Designing a minibinder against bacterial aspartate kinase

The most distinctive residue of this site on aspartate kinase is a methionine beside an exposed strand edge, where side chains from two strands of a 69-residue minibinder converge. Every structure and every verdict on binding here comes from computation, and none from experiment.

Target: MGIVGSAPGLTDLRALLAALDPVLHPVPKRFLHVSHEKARERMAEALMMFREDEGTTLIVDVHPDDEAGERMRWACITLRVQSSLTAVGMMAAVSAALAKCGIPCNPVSAFLHDHIFVPWDRRDDALDALSHLTP

Starting binder: QRLEVTVEFDPADLRFEMREAYRELAAEYGADNVELEAGDGDLTVIYAYDRDGEDPDEYVFRIELRAAQ

Co-folded model of the target and the binder:
Amino acid sequence: MGIVGSAPGLTDLRALLAALDPVLHPVPKRFLHVSHEKARERMAEALMMFREDEGTTLIVDVHPDDEAGERMRWACITLRVQSSLTAVGMMAAVSAALAKCGIPCNPVSAFLHDHIFVPWDRRDDALDALSHLTP
Amino acid sequence: QRLEVTVEFDPADLRFEMREAYRELAAEYGADNVELEAGDGDLTVIYAYDRDGEDPDEYVFRIELRAAQ
């Protein structure tokens, strides 16, 4: 139940959204699935590793020499606001704003910041959508 | 020597077909020599490498799986 009178919760969320501070990384990313052994070999270049039963997901930079099709490229947007892993509502609001624009949102909650990954060619639209969350 | 294929599937079948193609290529080439890549719009690419070949860092097979329109 979203009670409007829950001032501390609503105030905290509004403060988080006001300080969201989205920053676009200048290098497009690739989303890969490799064997666990290959992931260990590529660990130093990986922005993110997530081990699943079937193998390991890696997010790595696209290099200038890569023949990466436009649809294989992803933008990383870091939400520089200082939030905790227990913060409530922020990623829901971010994801909903992007969903209203038809933009896929792939979140990664890191220790210091939340990051989102969107299609590279939608990166400016994503930043615009997020700007409307900030007062 | 590179083989490149594009295959379209019903969106409802895409994840199943991707997993089956991955399993078959991993059995043929070895799991360490097969790599998946995700793209926008339910696009998936699978790369297979021949580690004992002349160019072990270059893929020898690429299959692109995408949703039929």

The binder's second strand pairs with that edge, L36 and A38 making backbone hydrogen bonds to target H33 and F31. Binder E37, L43 and V45 surround the methionine, M72. All substitutions are in the binder, and each variant is built on and compared with the current lead, initially the starting design.

L36F+E64D changes the leucine lying against target H33 and a fourth-strand glutamate with no stable target contact. It ranks far worse. F36 keeps the leucine's contacts, but binder E35 loses target L32 and R42. The ring may disturb its neighbor, though E64D could also contribute.

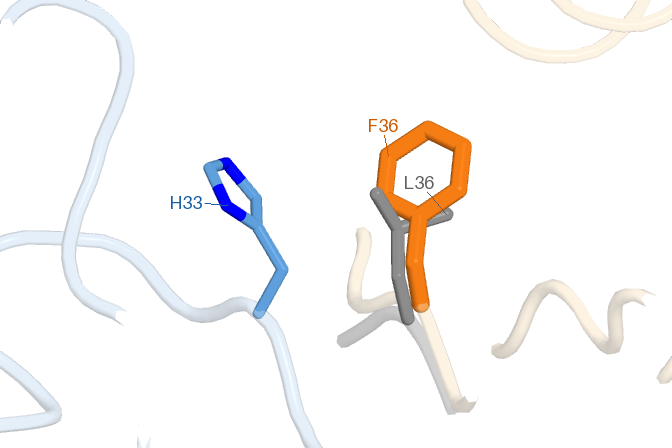
L36F beside target H33, with the old side chain gray, the new one orange and the target blue. These views use one predicted model apiece and draw its polar contacts as dashes; the text goes by what most predictions agree on, which may be fewer bonds.

L43A+Y47S shortens two third-strand residues: L43 rests on target R71 and M72, while Y47 grazes target R30. The variant ranks worse. A43 hardly reaches its partners and S47 has none, so lost packing is a likely cause.

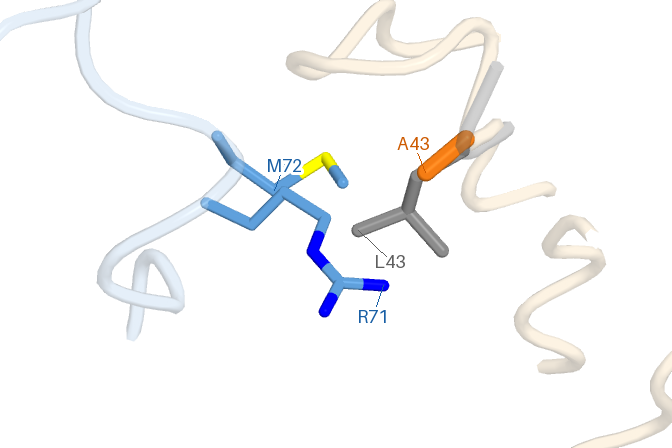
L43A with target R71 and M72.

D32S+A38E+Y47R+E64V alters Y47, E64, the loop aspartate that hydrogen-bonds to target S35 and touches target E37, and the alanine whose backbone bonds to target F31 and W74. This ranks worse. E38 keeps those backbone bonds, but S32 loses the hydrogen bond and R47 puts positive charge near target R30. Either could hurt.

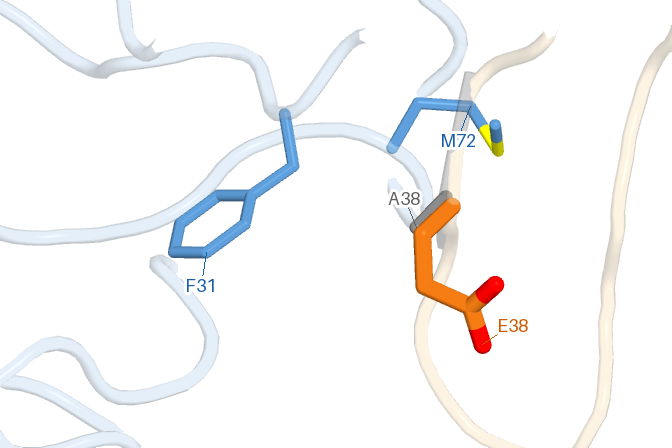
A38E with target F31 and M72.

F16E+L43A pairs a first-helix position lacking stable target contact with the leucine on target R71 and M72. The result is a worse ranking. A43 only brushes M72, and binder D32 and E35 lose their bonds to target S35 and R42. New hydrogen bonds from binder Y47 and Y59 apparently fail to compensate.

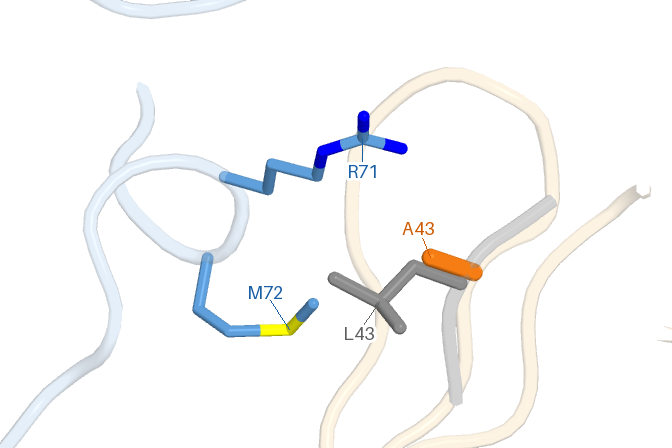
L43A beside target R71 and M72.

L36H+E64T replaces the leucine on target H33 and the uninvolved E64. It ranks far worse than the current lead. H36 retains both packing and backbone bond, and although binder E58 now approaches the like-charged target E67, the contacts do not really explain so large a drop.

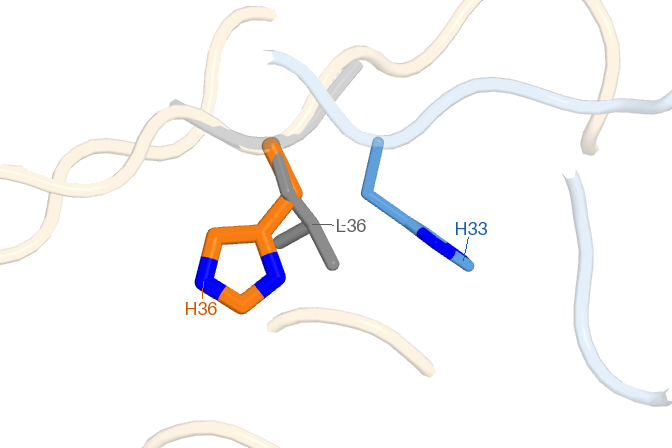
L36H with target H33.

D32K+A38S reverses the charge facing target S35 and E37 and adds a hydroxyl to the alanine paired with target F31. The ranking is much worse. S38 keeps the backbone bonds, but K32 scarcely meets its partners and binder E35 loses target L32 and R42. Those losses probably contribute.

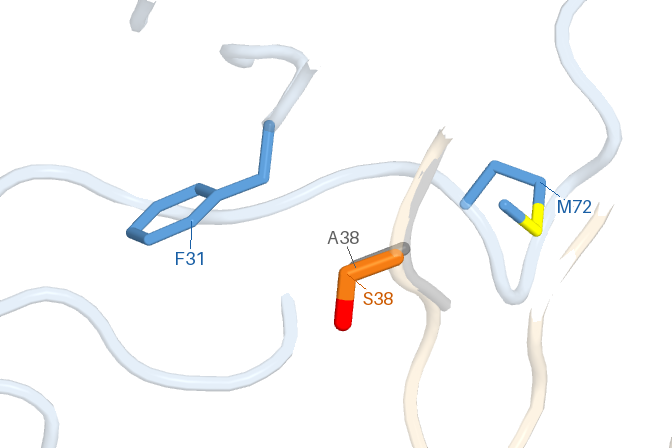
A38S with target F31 and M72.

E35R+L36K changes the leucine on target H33 and the neighboring glutamate, which lies against target L32 and V34 and forms a salt bridge with target R42. The pair ranks worse. Packing survives, but R35 sits near target R30 and R42, suggesting that repulsion has replaced attraction.

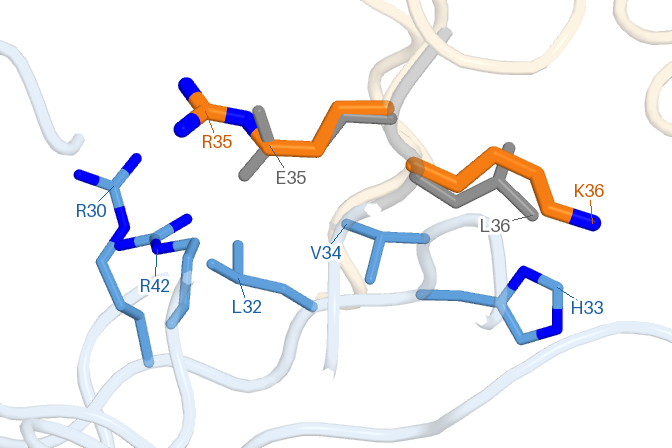
E35R+L36K with target R30, L32, H33, V34 and R42.

A31I+D32N+L36M+G39E changes two loop residues by target S35, the leucine on target H33, and a second-strand glycine that skims target R71, M72 and W74. It ranks far worse. No reliable binding pose emerges, so contacts cannot identify the cause.

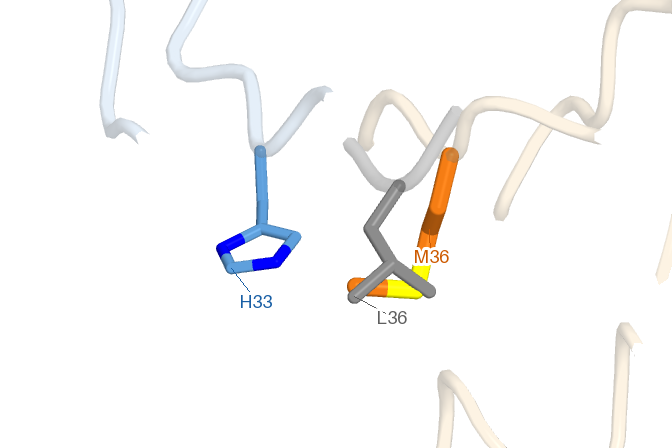
L36M near target H33, with the variant laid onto the current lead's pose.

D32K+Y47L replaces the aspartate bonded to target S35 and the tyrosine grazing target R30. This combination ranks much worse, and the binder cannot be placed with confidence. Both variants carrying K32 drop steeply, which casts suspicion on the lysine without isolating it.

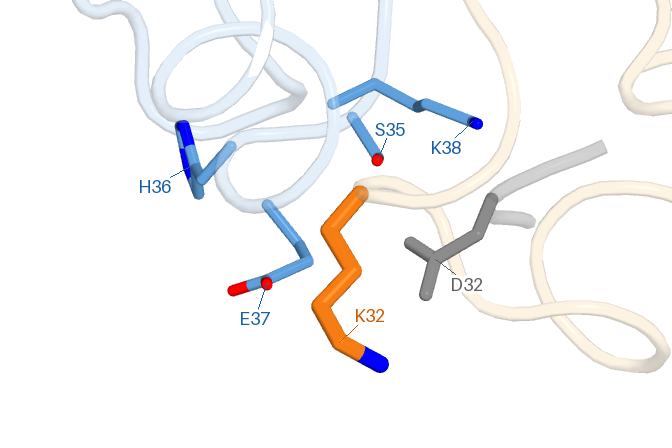
D32K overlaid on the current lead's pose, with target S35, H36, E37 and K38.

Y22N+A31N+E35F+G39F alters a first-helix tyrosine that brushes target H33 and E54, the lightly engaged A31 and G39, and the glutamate paired with target R42. It comes out far worse, with no dependable pose. A ring in place of glycine might crowd the strand pairing, but that is only a guess.

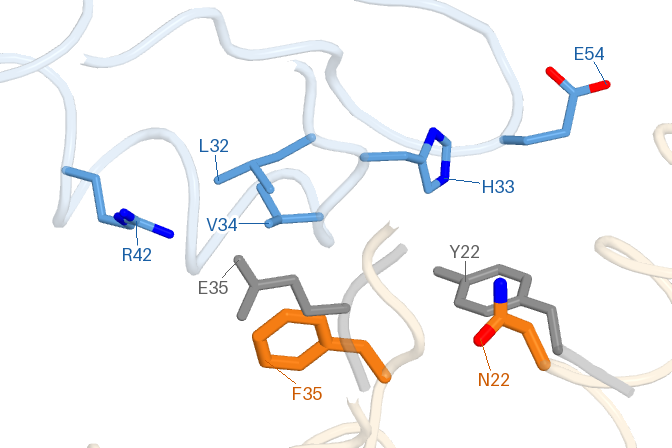
E35F+Y22N overlaid on the current lead's pose, with target L32, H33, V34, R42 and E54.

A31F+E35D+V45L+Y47A enlarges the residues by target S35 and M72 and shortens those by target R42 and R30. The variant ranks far worse. Its position on the target is uncertain, leaving no contacts to interpret.

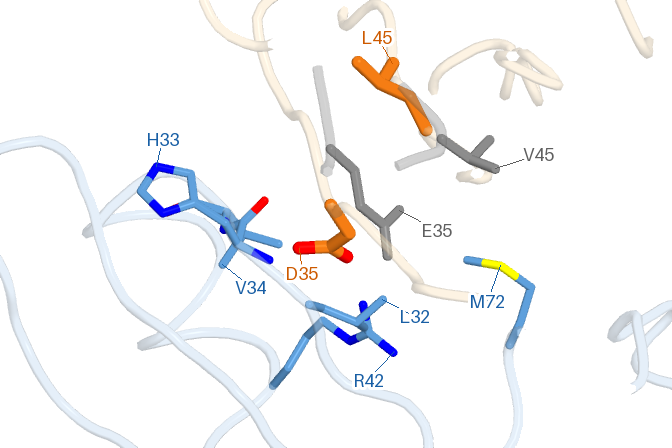
E35D+V45L overlaid on the current lead's pose, with target L32, H33, V34, R42 and M72.

A31Q+E35L lengthens the alanine skimming target S35 and removes the charge from the position touching target L32, V34 and R42. It ranks about the same and is not kept. Q31 rests on S35, while L35 holds L32 and V34 without the salt bridge. Either that bridge is dispensable or the new packing offsets its loss.

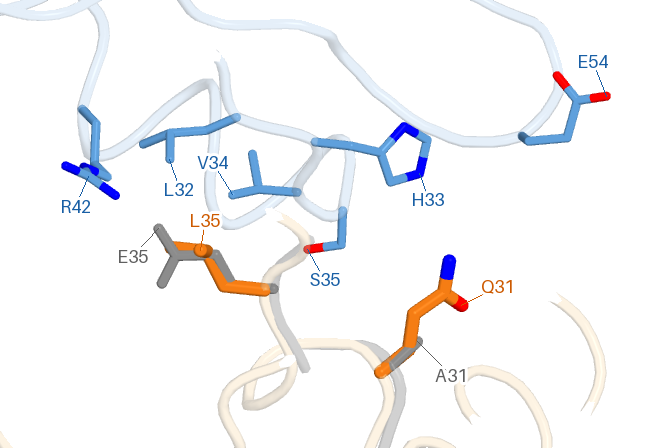
E35L+A31Q with target L32, H33, V34, S35, R42 and E54.

D32E+L36I+E37K+G39S revisits D32, L36 and G39 and reverses the charge of binder E37, which forms a salt bridge with target R30 and lies on target L32 and M72. The ranking is far worse, and no trustworthy pose results. Lysine facing R30 is a plausible problem, though any of the four substitutions could matter.

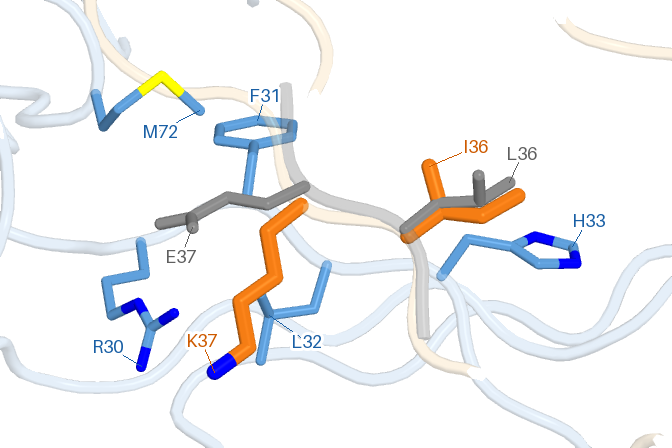
E37K+L36I overlaid on the current lead's pose, with target R30, F31, L32, H33 and M72.

A26Q+D40P changes a first-helix alanine with no stable target contact and a loop aspartate. D40 makes a backbone hydrogen bond to target R71, touches target P119 and lies near the like-charged target D121. This variant ranks better and becomes the current lead. P40 gives up the backbone bond but nestles against target M72, W74 and P119, and binder E64 gains a salt bridge with R71. Q26 stays off the target, so the likelier explanation is that proline relieves repulsion and suits this nonpolar patch, although the two substitutions are not tested apart.

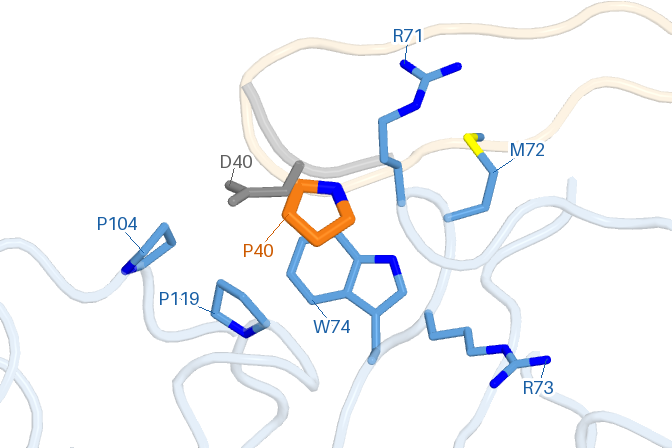
D40P with target R71, M72, R73, W74, P104 and P119.

Y22H+E37N+L43D+E58D changes the tyrosine now resting on target H33, the glutamate paired with target R30, the leucine on target R71 and M72, and a loop glutamate near target E67. It ranks worse. H22 only grazes H33, D58 has no stable contact, N37 hydrogen-bonds to R30 and D43 forms a salt bridge with R71. Binder positions 37, 40 and 43 all lose M72, which may outweigh the new polar contacts.

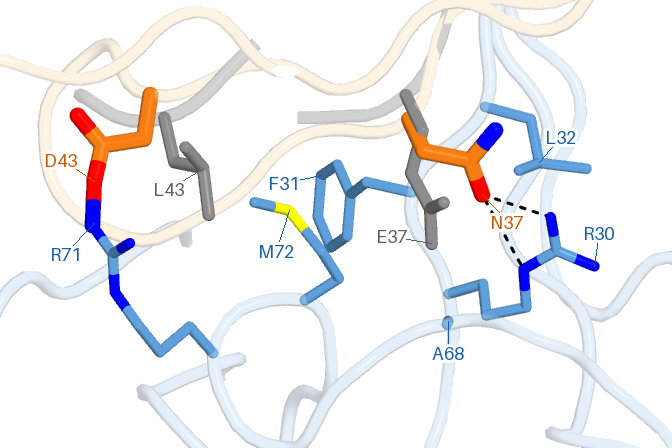
E37N+L43D with target R30, F31, L32, A68, R71 and M72.

Y22H+E37M+A38L+P40R replaces the binder's partners for target H33, R30 and F31, along with the proline on target M72, W74 and P119. It ranks much worse than the current lead and has no reliable pose. Losing both the acid facing R30 and the proline's packing could be responsible.

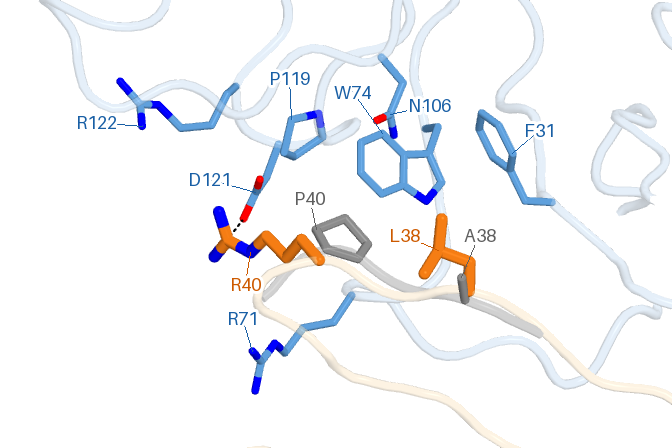
P40R+A38L overlaid on the current lead's pose, with target F31, R71, W74, N106, P119, D121 and R122.

G41Y+D42G+L43E+F61L changes the leucine on target R71 and M72 and three residues without stable target contact: a loop glycine, a third-strand aspartate and a fourth-strand phenylalanine. The variant ranks better and takes over as the current lead. Y41 lies against target R71, P104, P119 and D121 and hydrogen-bonds to D121. E43 forms a salt bridge with R71 while still covering M72, which the shorter aspartate does not manage. G42 and L61 stay off the target. Y41 and E43 are the likely contributors, but their shares cannot be separated.

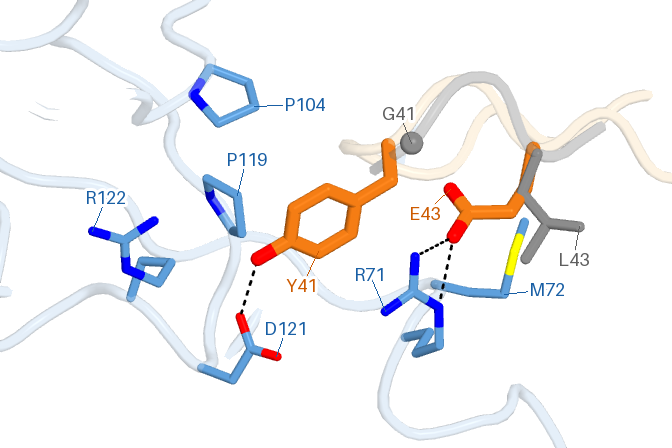
G41Y+L43E with target R71, M72, P104, P119, D121 and R122.

The best design overall carries A26Q+D40P+G41Y+D42G+L43E+F61L. It ranks far better than the start, and its interface is predicted with confidence.

Final binder: QRLEVTVEFDPADLRFEMREAYRELQAEYGADNVELEAGPYGETVIYAYDRDGEDPDEYVLRIELRAAQ

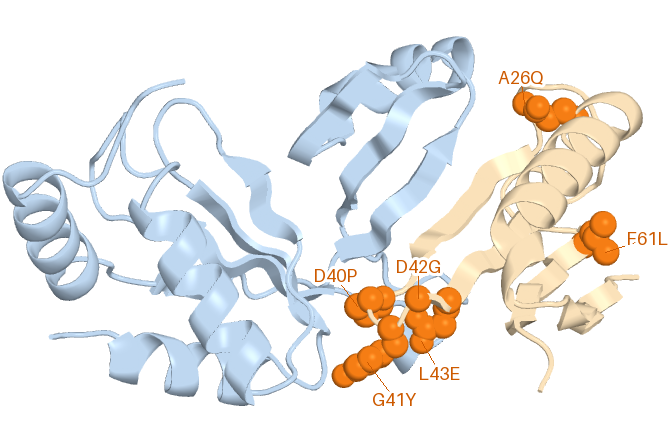
The whole final complex, with the target pale blue, the binder pale orange and side chains that differ from the start as orange spheres.

The predictions favor a binder strand paired with target F31 and H33, with leucine at binder position 36, alanine at 38 and glycine at 39. They also favor aspartate at 32 for target S35 and glutamate at 37 for target R30. Position 35 takes glutamate, or leucine when accompanied by Q31. Around target M72, the preferred set is valine at 45, proline at 40, tyrosine at 41 reaching toward target P119 and D121, and a side chain at 43 long enough to cover the methionine, with glutamate also pairing with target R71.

Because substitutions always come in groups, these preferences are inferences. On that basis, avoid positive charge at binder positions 32, 35, 37 and 47, rings at 36, and short side chains at 43 that leave target M72 uncovered.